# Designing a nanobody against a Fis family regulator

The starting design is a nanobody set against a Fis family transcriptional regulator from Mycobacteroides abscessus.

Target: MESGIRNIVLRVVHEVGSVIAVDEISTEAIRAAVTADSGAFGVALEAASLEAAIDVWITQLSNRSFSPAQRARLILTVQRGTSPFTQEIRLLHAALLRASGFDANDAAVAAHDSGASFTDIGAVLGISRQAAGFRINKLKARYG

Starting design: EVQLVESGGGLVQAGGSLRLSCVASGITIGDGYLAWYRQPPGNERDWVATIEDSTTNYADSVKGRFTVSRDNAKNTLYLQMNSLEPEDTATYYCWDKDNDIWGQGTLVTVSS

Modelled complex:
């Protein structure tokens, strides 16, 4: 039997006698794993994308130099919504998520929570001011 | 000429109340984005409150204590500030985003 190590896809292979077999994928086990995760993956993904957006903001928009310590402080204060740069960074975060094909709704809500206008949110999401207002108000009613 | 003029600032004891006014001239304030910002001494300008269309929005530090409103008949934006704390000490500015015009500010000092 020929089994190669694939660069993209790994398969679980176990030996049954002299035959190598691949376990069946269980969608029930996958669903259980998602439930057991309790949203930790989503939190980690949001944090990583925000950190990446902050790096884009530092290099492209800030017109400032940030030391590693200043960068760490900025990340913490943007996460807490206490940075004076939170509004612009959260708008950029939403724009980057949308441009990359990801859901930008949570970032847009965070931008609004920091005072961003529906006009600016609409511009970064590619929708009208009125549509942005409707979406944000509907999302905030669901969350609250 | 188009301008925004804030008034109503002053010295107030902690726990007190104050109402700020921002009168627009040369433009009619409408349902666009109007905001209050504040600049504490030695610090950057911070967002306080927004009224945009029918939606009001507040920074966490002022929620429940401050209320933004507008009176279109008087062409005026208001900020009602209750339960004032020393940390509210700042120069308060109004901003009309659509016209990109700031007022000159009104100083609020909250003593302990």
């Amino acid at each position: 039997m020929e089994s190669g190590i694939r660069n993209i896809v790994l398969r679980v292979v176990h030996e049954v006698g002299s035959v190598i077999a691949v376990d069946e994928i269980s969608t029930e086990a996958i669903r259980a794993a998602v439930t057991a995760d309790s949203g930790a993956f989503g939190v980690a993904l949001e944090a990583a994308s925000l950190e990446a957006a902050i790096d884009v903001w530092i290099t492209q928009l800030s017109n400032r130099s940030f030391s590693p310590a200043q960068r760490a402080r900025l990340i913490l204060t943007v996460q807490r919504g206490t940075s004076p740069f939170t509004q612009e960074i959260r708008l950029l975060h939403a724009a980057l998520l949308r441009a990359s094909g990801f859901d930008a709704n949570d970032a847009a809500v965070a931008a609004h929570d920091s005072g961003a206008s529906f006009t600016d949110i609409g511009a970064v999401l590619g929708i009208s001011r009125q549509a942005a207002g409707f979406r944000i108000n509907k999302l905030k009613a669901r969350y609250g | 000429e188009v301008q925004l003029v804030e008034s109503g600032g002053g010295l107030v004891q902690a726990g007190g109340s104050l109402r700020l006014s921002c009168v627009a001239s040369g433009i009619t304030i409408g349902d666009g984005y109007l905001a209050w910002y504040r600049q504490p001494p030695g610090n950057e300008r911070d967002w306080v409150a927004t009224i945009e269309d029918s939606t009001t929005n507040y920074a966490d530090s002022v929620k429940g204590r401050f209320t933004v409103s507008r009176d279109n008949a008087k062409n005026t934006l208001y900020l009602q500030m209750n339960s004032l704390e020393p940390e509210d000490t700042a120069t308060y500015y109004c901003w009309d985003k659509d016209n990109d015009i700031w007022g000159q500010g009104t100083l609020v000092t909250v003593s302990s």

Numbering is sequential along each chain, not by an antibody scheme. All structures and outcomes here are computed, not measured.

The nanobody sits over the target's stretch from His112 to Asp120, meeting it with Tyr33 in CDR1, Glu52, Thr55 and Asn57 in CDR2, Lys97 in CDR3, and framework Trp47. At the edges, binder Asp53 pairs with target Arg129, and binder Glu44 rests against target Pro84.

## CDR2 and its neighbours

What is the expected binding outcome of S54D? Binder Ser54, in CDR2, has no lasting target contact.

Result: Probably improved binding, and S54D is carried forward. Asp54 makes no lasting contact either, and binder Glu44 leaves target Pro84, so the contacts do not explain the gain.

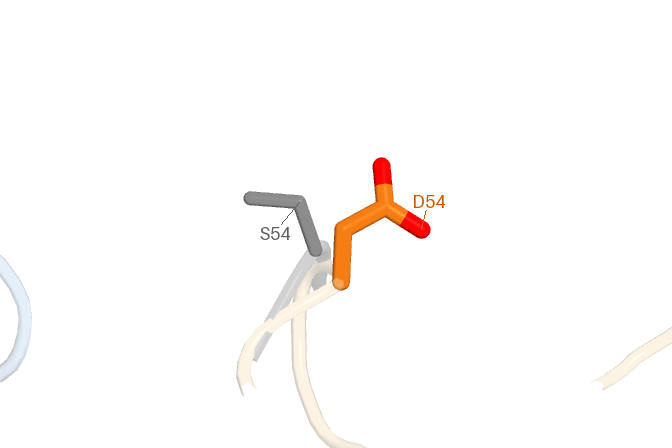
S54D, with the old side chain gray and the new one orange; target residues, blue in these close-ups, are too distant to be drawn. Throughout, dashed lines are the polar contacts of just the one model drawn; the description keeps to bonds found in a majority of the models.

Good or bad for predicted binding: Y33A with N57P? Binder Tyr33 hydrogen-bonds to the target's Gly115 backbone and lies against Gly115 and Ser117. Binder Asn57 touches target His112 and bonds to its backbone.

Result: Very bad. The candidate cannot be placed reliably on the target. Alanine lacks the ring and proline cannot donate a hydrogen bond, so either could be responsible.

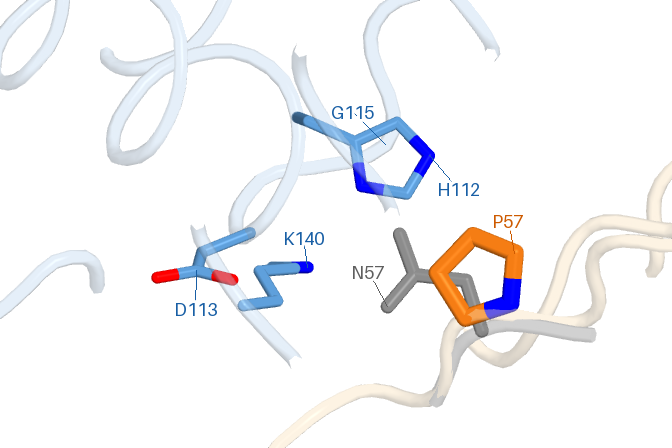
N57P, laid onto the earlier pose, with target His112, Asp113, Gly115 and Lys140.

Does D53P compromise predicted binding relative to the running best? Binder Asp53 forms a salt bridge with target Arg129.

Result: Yes, severely, and no dependable pose emerges. Proline removes the negative charge and may also distort CDR2.

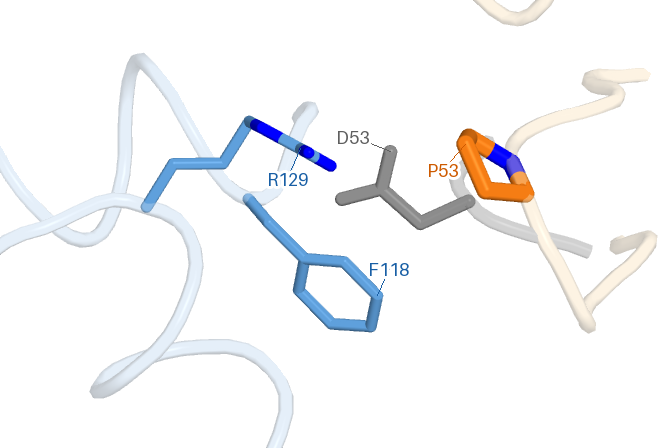
D53P with target Phe118 and Arg129.

## The rim of the interface

What is the expected binding outcome of I29L with D100K? Neither binder Ile29 in CDR1 nor Asp100 in CDR3 keeps in touch with the target.

Result: Probably improved binding, and both join the running best. The new side chains also stay clear, while binder Glu44 returns to target Pro84. Any benefit is presumably indirect and cannot be assigned to either substitution.

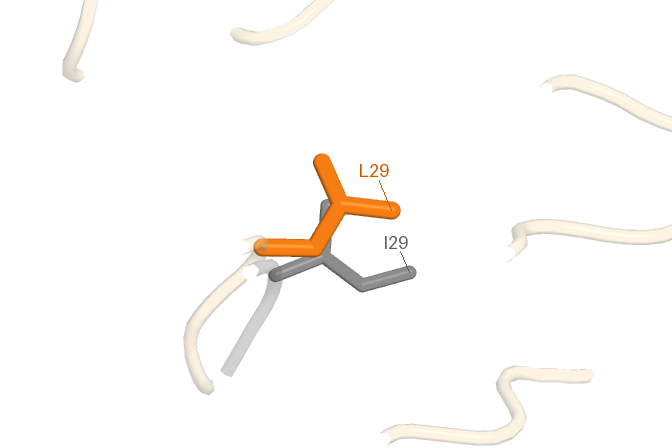
I29L, with no target residue near enough to draw.

Good or bad for predicted binding: G32N? Binder Gly32, in CDR1, only grazes target Arg129.

Result: Bad. Asn32 finds no steady partner. Binder Glu44 gains a salt bridge to target Arg64 and contact with Phe85, but binder Thr55 loses its hydrogen bond to target Asn137. That loss may contribute, though the cause is unclear.

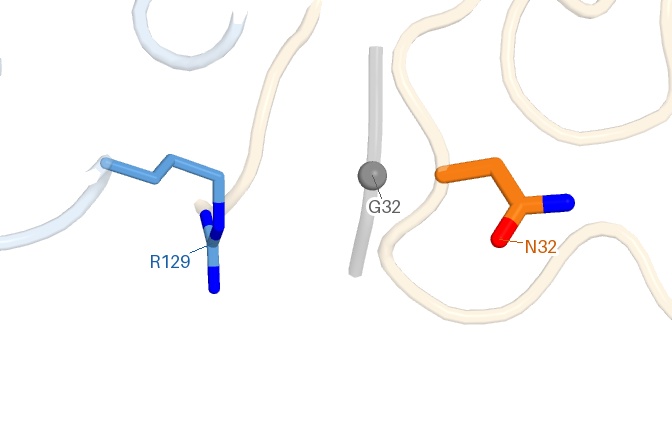
G32N with target Arg129.

Does T55Q compromise predicted binding relative to the running best? Binder Thr55 leans on target Phe118 and hydrogen-bonds to Asn137.

Result: No, it is an improvement, and T55Q is kept. The longer, still polar Gln55 preserves both interactions. In the binder's framework, Glu44 gains target Arg64 and Phe85, and Asp46 meets target Pro84. This broader footprint may help.

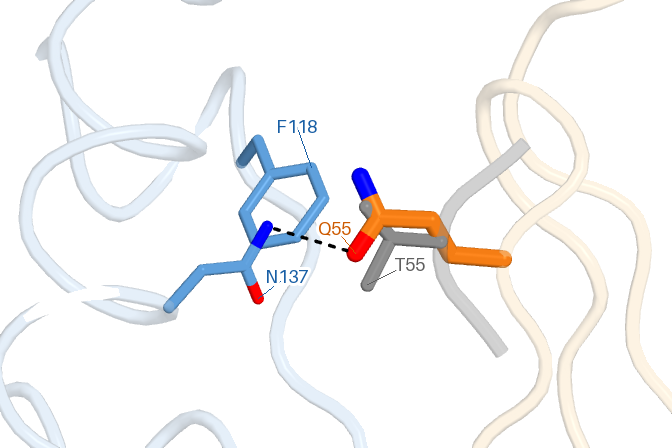
T55Q with target Phe118 and Asn137.

## Around the target's Gly115 to Phe118

What is the expected binding outcome of E52T with N57R? Binder Glu52 lies against target Ser117 and Phe118 and bonds to the Phe118 backbone. Binder Asn57 holds the target's His112 backbone.

Result: Probably much diminished binding, with no trustworthy placement. Threonine may be too short to reach, or arginine too bulky to fit.

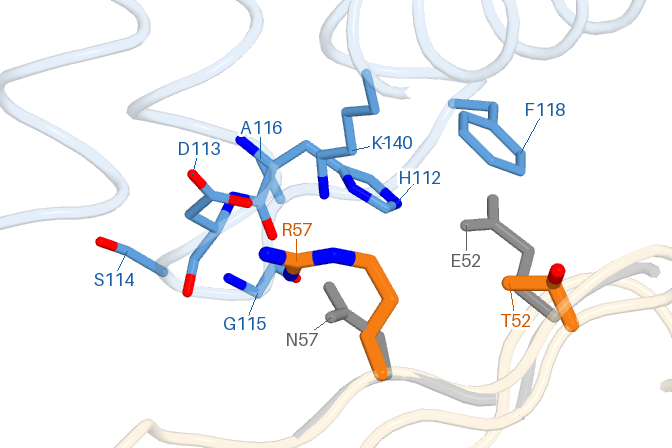
E52T and N57R, laid onto the earlier pose, with target His112 to Ala116, Phe118 and Lys140.

Good or bad for predicted binding: Y33S? Binder Tyr33 bonds to the target's Gly115 backbone and covers Ser117.

Result: Very bad. Ser33 loses the bond and merely brushes Ser117, while binder Lys97 shifts from target Ser117 toward Asp120. A hydroxyl apparently achieves little without the ring that positions it.

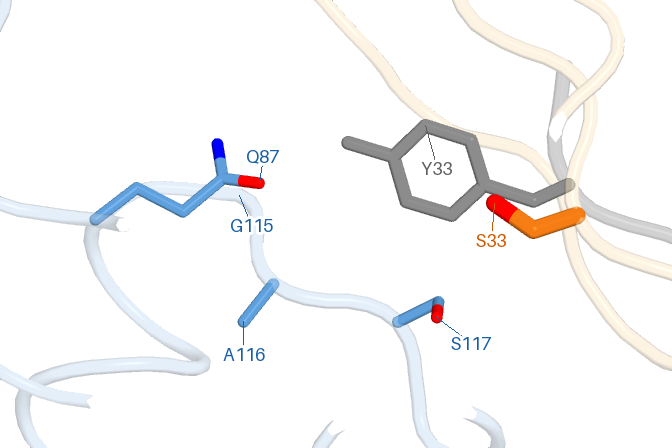
Y33S with target Gln87, Gly115, Ala116 and Ser117.

Does Y33N with Y58Q compromise predicted binding relative to the running best? Binder Tyr33 engages target Gly115 and Ser117, while binder Tyr58 in CDR2 skims target Asp113.

Result: Yes, severely. Asn33 hardly reaches Ser117, and Gln58 has no lasting contact. The resemblance to Y33S points to position 33, although Y58Q may add to the loss.

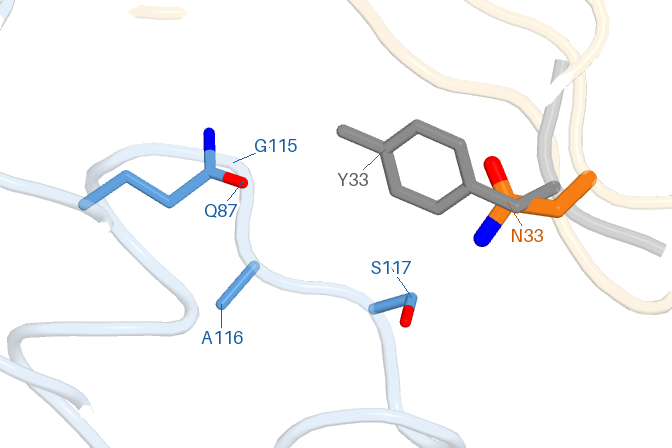
Y33N with target Gln87, Gly115, Ala116 and Ser117.

What is the expected binding outcome of E52L with Q55N? Binder Glu52 and Gln55 both touch target Phe118, bonding respectively to its backbone and to target Asn137.

Result: Probably much diminished binding, and the pose is uncertain. Leucine's side chain cannot hydrogen-bond and asparagine has less reach than glutamine; either may matter.

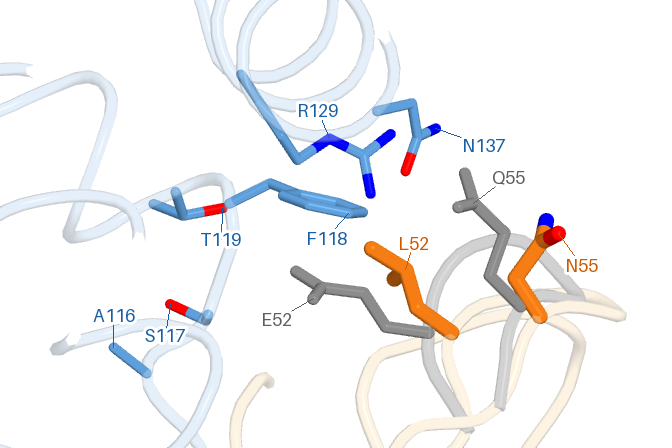
E52L and Q55N, laid onto the earlier pose, with target Ala116 to Thr119, Arg129 and Asn137.

## The Arg129 side and the central loop

Good or bad for predicted binding: Y33N with D53W? Binder Tyr33 holds target Gly115 and Ser117, and binder Asp53 pairs with target Arg129.

Result: Very bad. No convincing complex forms in the model. Losing the tyrosine could suffice, and tryptophan also puts uncharged bulk in place of a salt bridge partner.

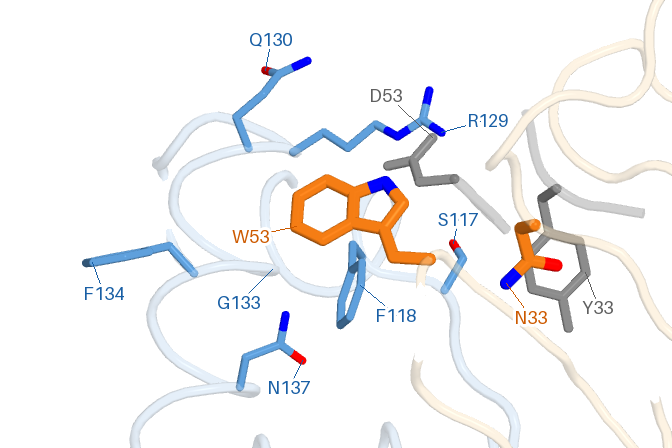
Y33N and D53W with nearby target residues, including Ser117, Phe118, Arg129 and Phe134.

Does G32D with K97S compromise predicted binding relative to the running best? Binder Gly32 brushes target Arg129. Binder Lys97 touches target Ser117 and forms a salt bridge with Asp120.

Result: Yes, severely. Asp32 gains a salt bridge to Arg129, but Ser97 loses touch with the target. Binder Asp46, Gln55 and Asn57 also shed interactions, though Glu52 bonds to target His112. The new charge pair seemingly cannot make up for these losses.

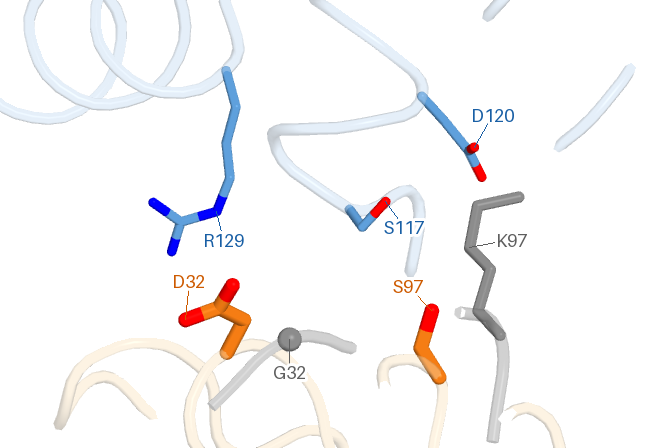
G32D and K97S with target Ser117, Asp120 and Arg129.

What is the expected binding outcome of Y33V? Binder Tyr33 supplies both a bond to the target's Gly115 backbone and contact with Ser117.

Result: Probably much diminished binding. Val33 still meets Ser117 but cannot make the bond. Binder Glu52 gains bonds to target Thr119, while binder Asp46, Trp47 and Lys97 lose contacts. A small hydrophobic group appears insufficient.

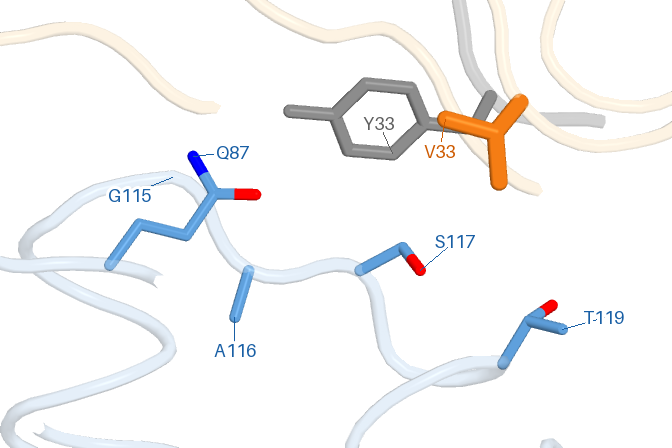
Y33V with target Gln87, Gly115 to Ser117, and Thr119.

Good or bad for predicted binding: G32N with D53E? Binder Gly32 lightly touches target Arg129, the salt bridge partner of binder Asp53.

Result: Bad. Glu53 keeps the bridge, Asn32 has no steady contact, and binder Asn57 no longer nestles against target His112. G32N already fares worse alone, so glutamate is not necessarily at fault.

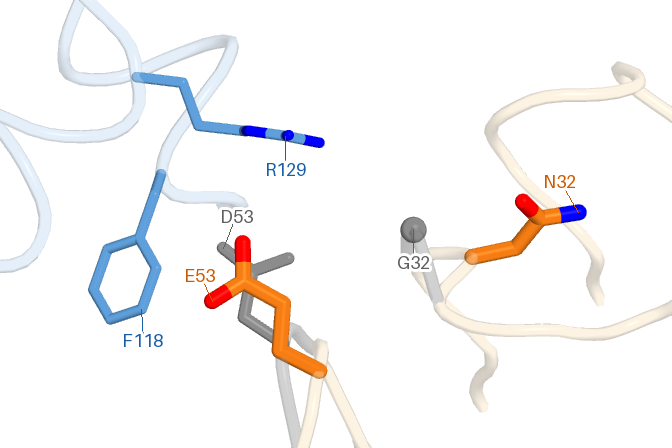
G32N and D53E with target Phe118 and Arg129.

Does D31N with G32N compromise predicted binding relative to the running best? Binder Asp31 in CDR1 has no lasting contact, and Gly32 just reaches target Arg129.

Result: No, it is an improvement, and both are kept. Asn31 stays clear, but Asn32 now settles against Arg129, and binder Glu52 bonds to target His112. Binder Gln55 loosens from target Phe118 and Asn137, and binder Asn57 from His112. Since G32N fares worse without D31N, the neutral neighbour may help CDR1 position Asn32.

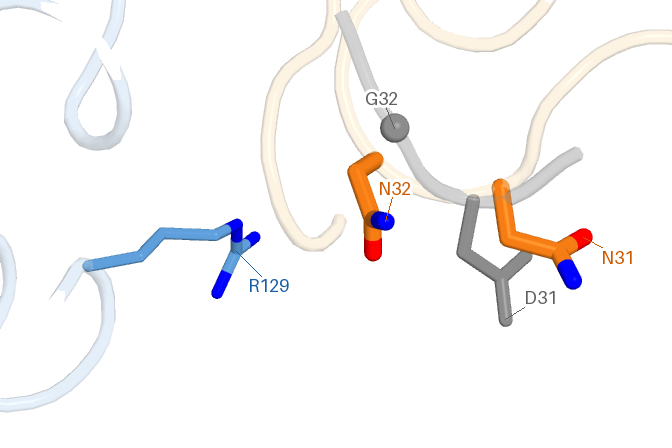
D31N and G32N with target Arg129.

What is the expected binding outcome of Y33Q? Binder Tyr33 still bonds to the target's Gly115 backbone and rests on Ser117.

Result: Probably much diminished binding. Gln33 bonds to target Ser117 and Thr119 instead. Binder Gln55 regains target Asn137, but binder Asn32 leaves target Arg129. New polar links apparently cannot replace the ring and its backbone bond.

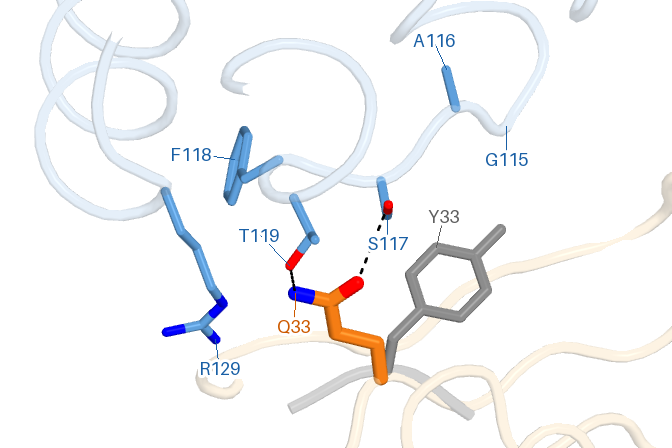
Y33Q with target Gly115 to Thr119 and Arg129.

Good or bad for predicted binding: E52I with Q55S? Binder Glu52 bonds to target His112 and the Phe118 backbone and touches Ser117 and Phe118. Binder Gln55 only skims target Phe118 and Asn137.

Result: Very bad, with no reliable pose. Losing the well-connected glutamate is the likelier cause, though neither substitution is tested alone.

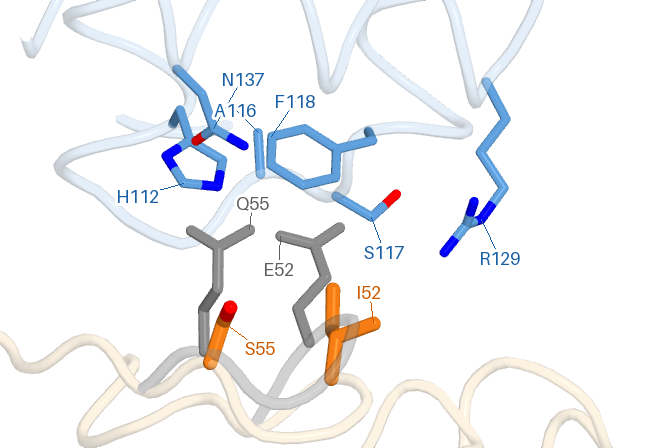
E52I and Q55S, laid onto the earlier pose, with target His112, Ala116 to Phe118, Arg129 and Asn137.

## What this target wants

The best design overall carries I29L, D31N, G32N, S54D, T55Q and D100K. Its interface is confidently modelled, and its predicted binding is far better than the start's.

Final design: EVQLVESGGGLVQAGGSLRLSCVASGITLGNNYLAWYRQPPGNERDWVATIEDDQTNYADSVKGRFTVSRDNAKNTLYLQMNSLEPEDTATYYCWDKDNKIWGQGTLVTVSS

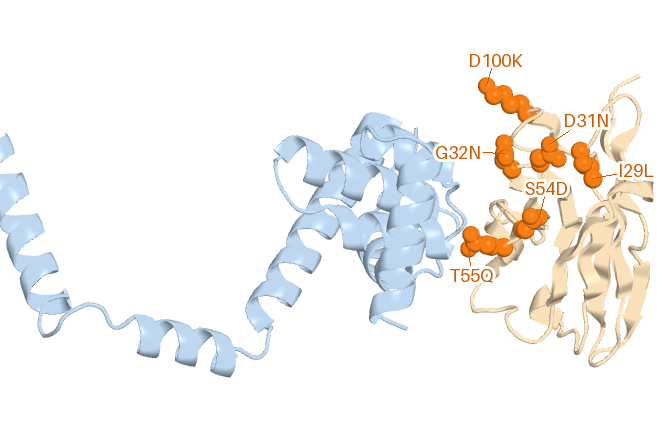
The final complex, target pale blue and binder pale orange, with side chains that differ from the start as orange spheres.

The predictions favor tyrosine at binder position 33, covering target Ser117 and reaching the Gly115 backbone. They favor an acid at binder 53 for target Arg129. They also favor keeping binder Glu52 for target His112 and Phe118, Asn57 for the His112 backbone, and Lys97 for Asp120, although these are only changed in pairs.

The binder's framework completes the modelled interface: Trp47 meets target Ser114 and Gly115, Tyr37 bonds to Gln87, and Glu44 and Asp46 lie against Pro84, with Glu44 also pairing with Arg64.

Predicted gains come at the margins, including glutamine at binder 55 and asparagine at 32 when accompanied by Asn31. The predictions argue against smaller side chains at 33, proline at 53, and giving up the central backbone bonds or salt bridges for new contacts nearby.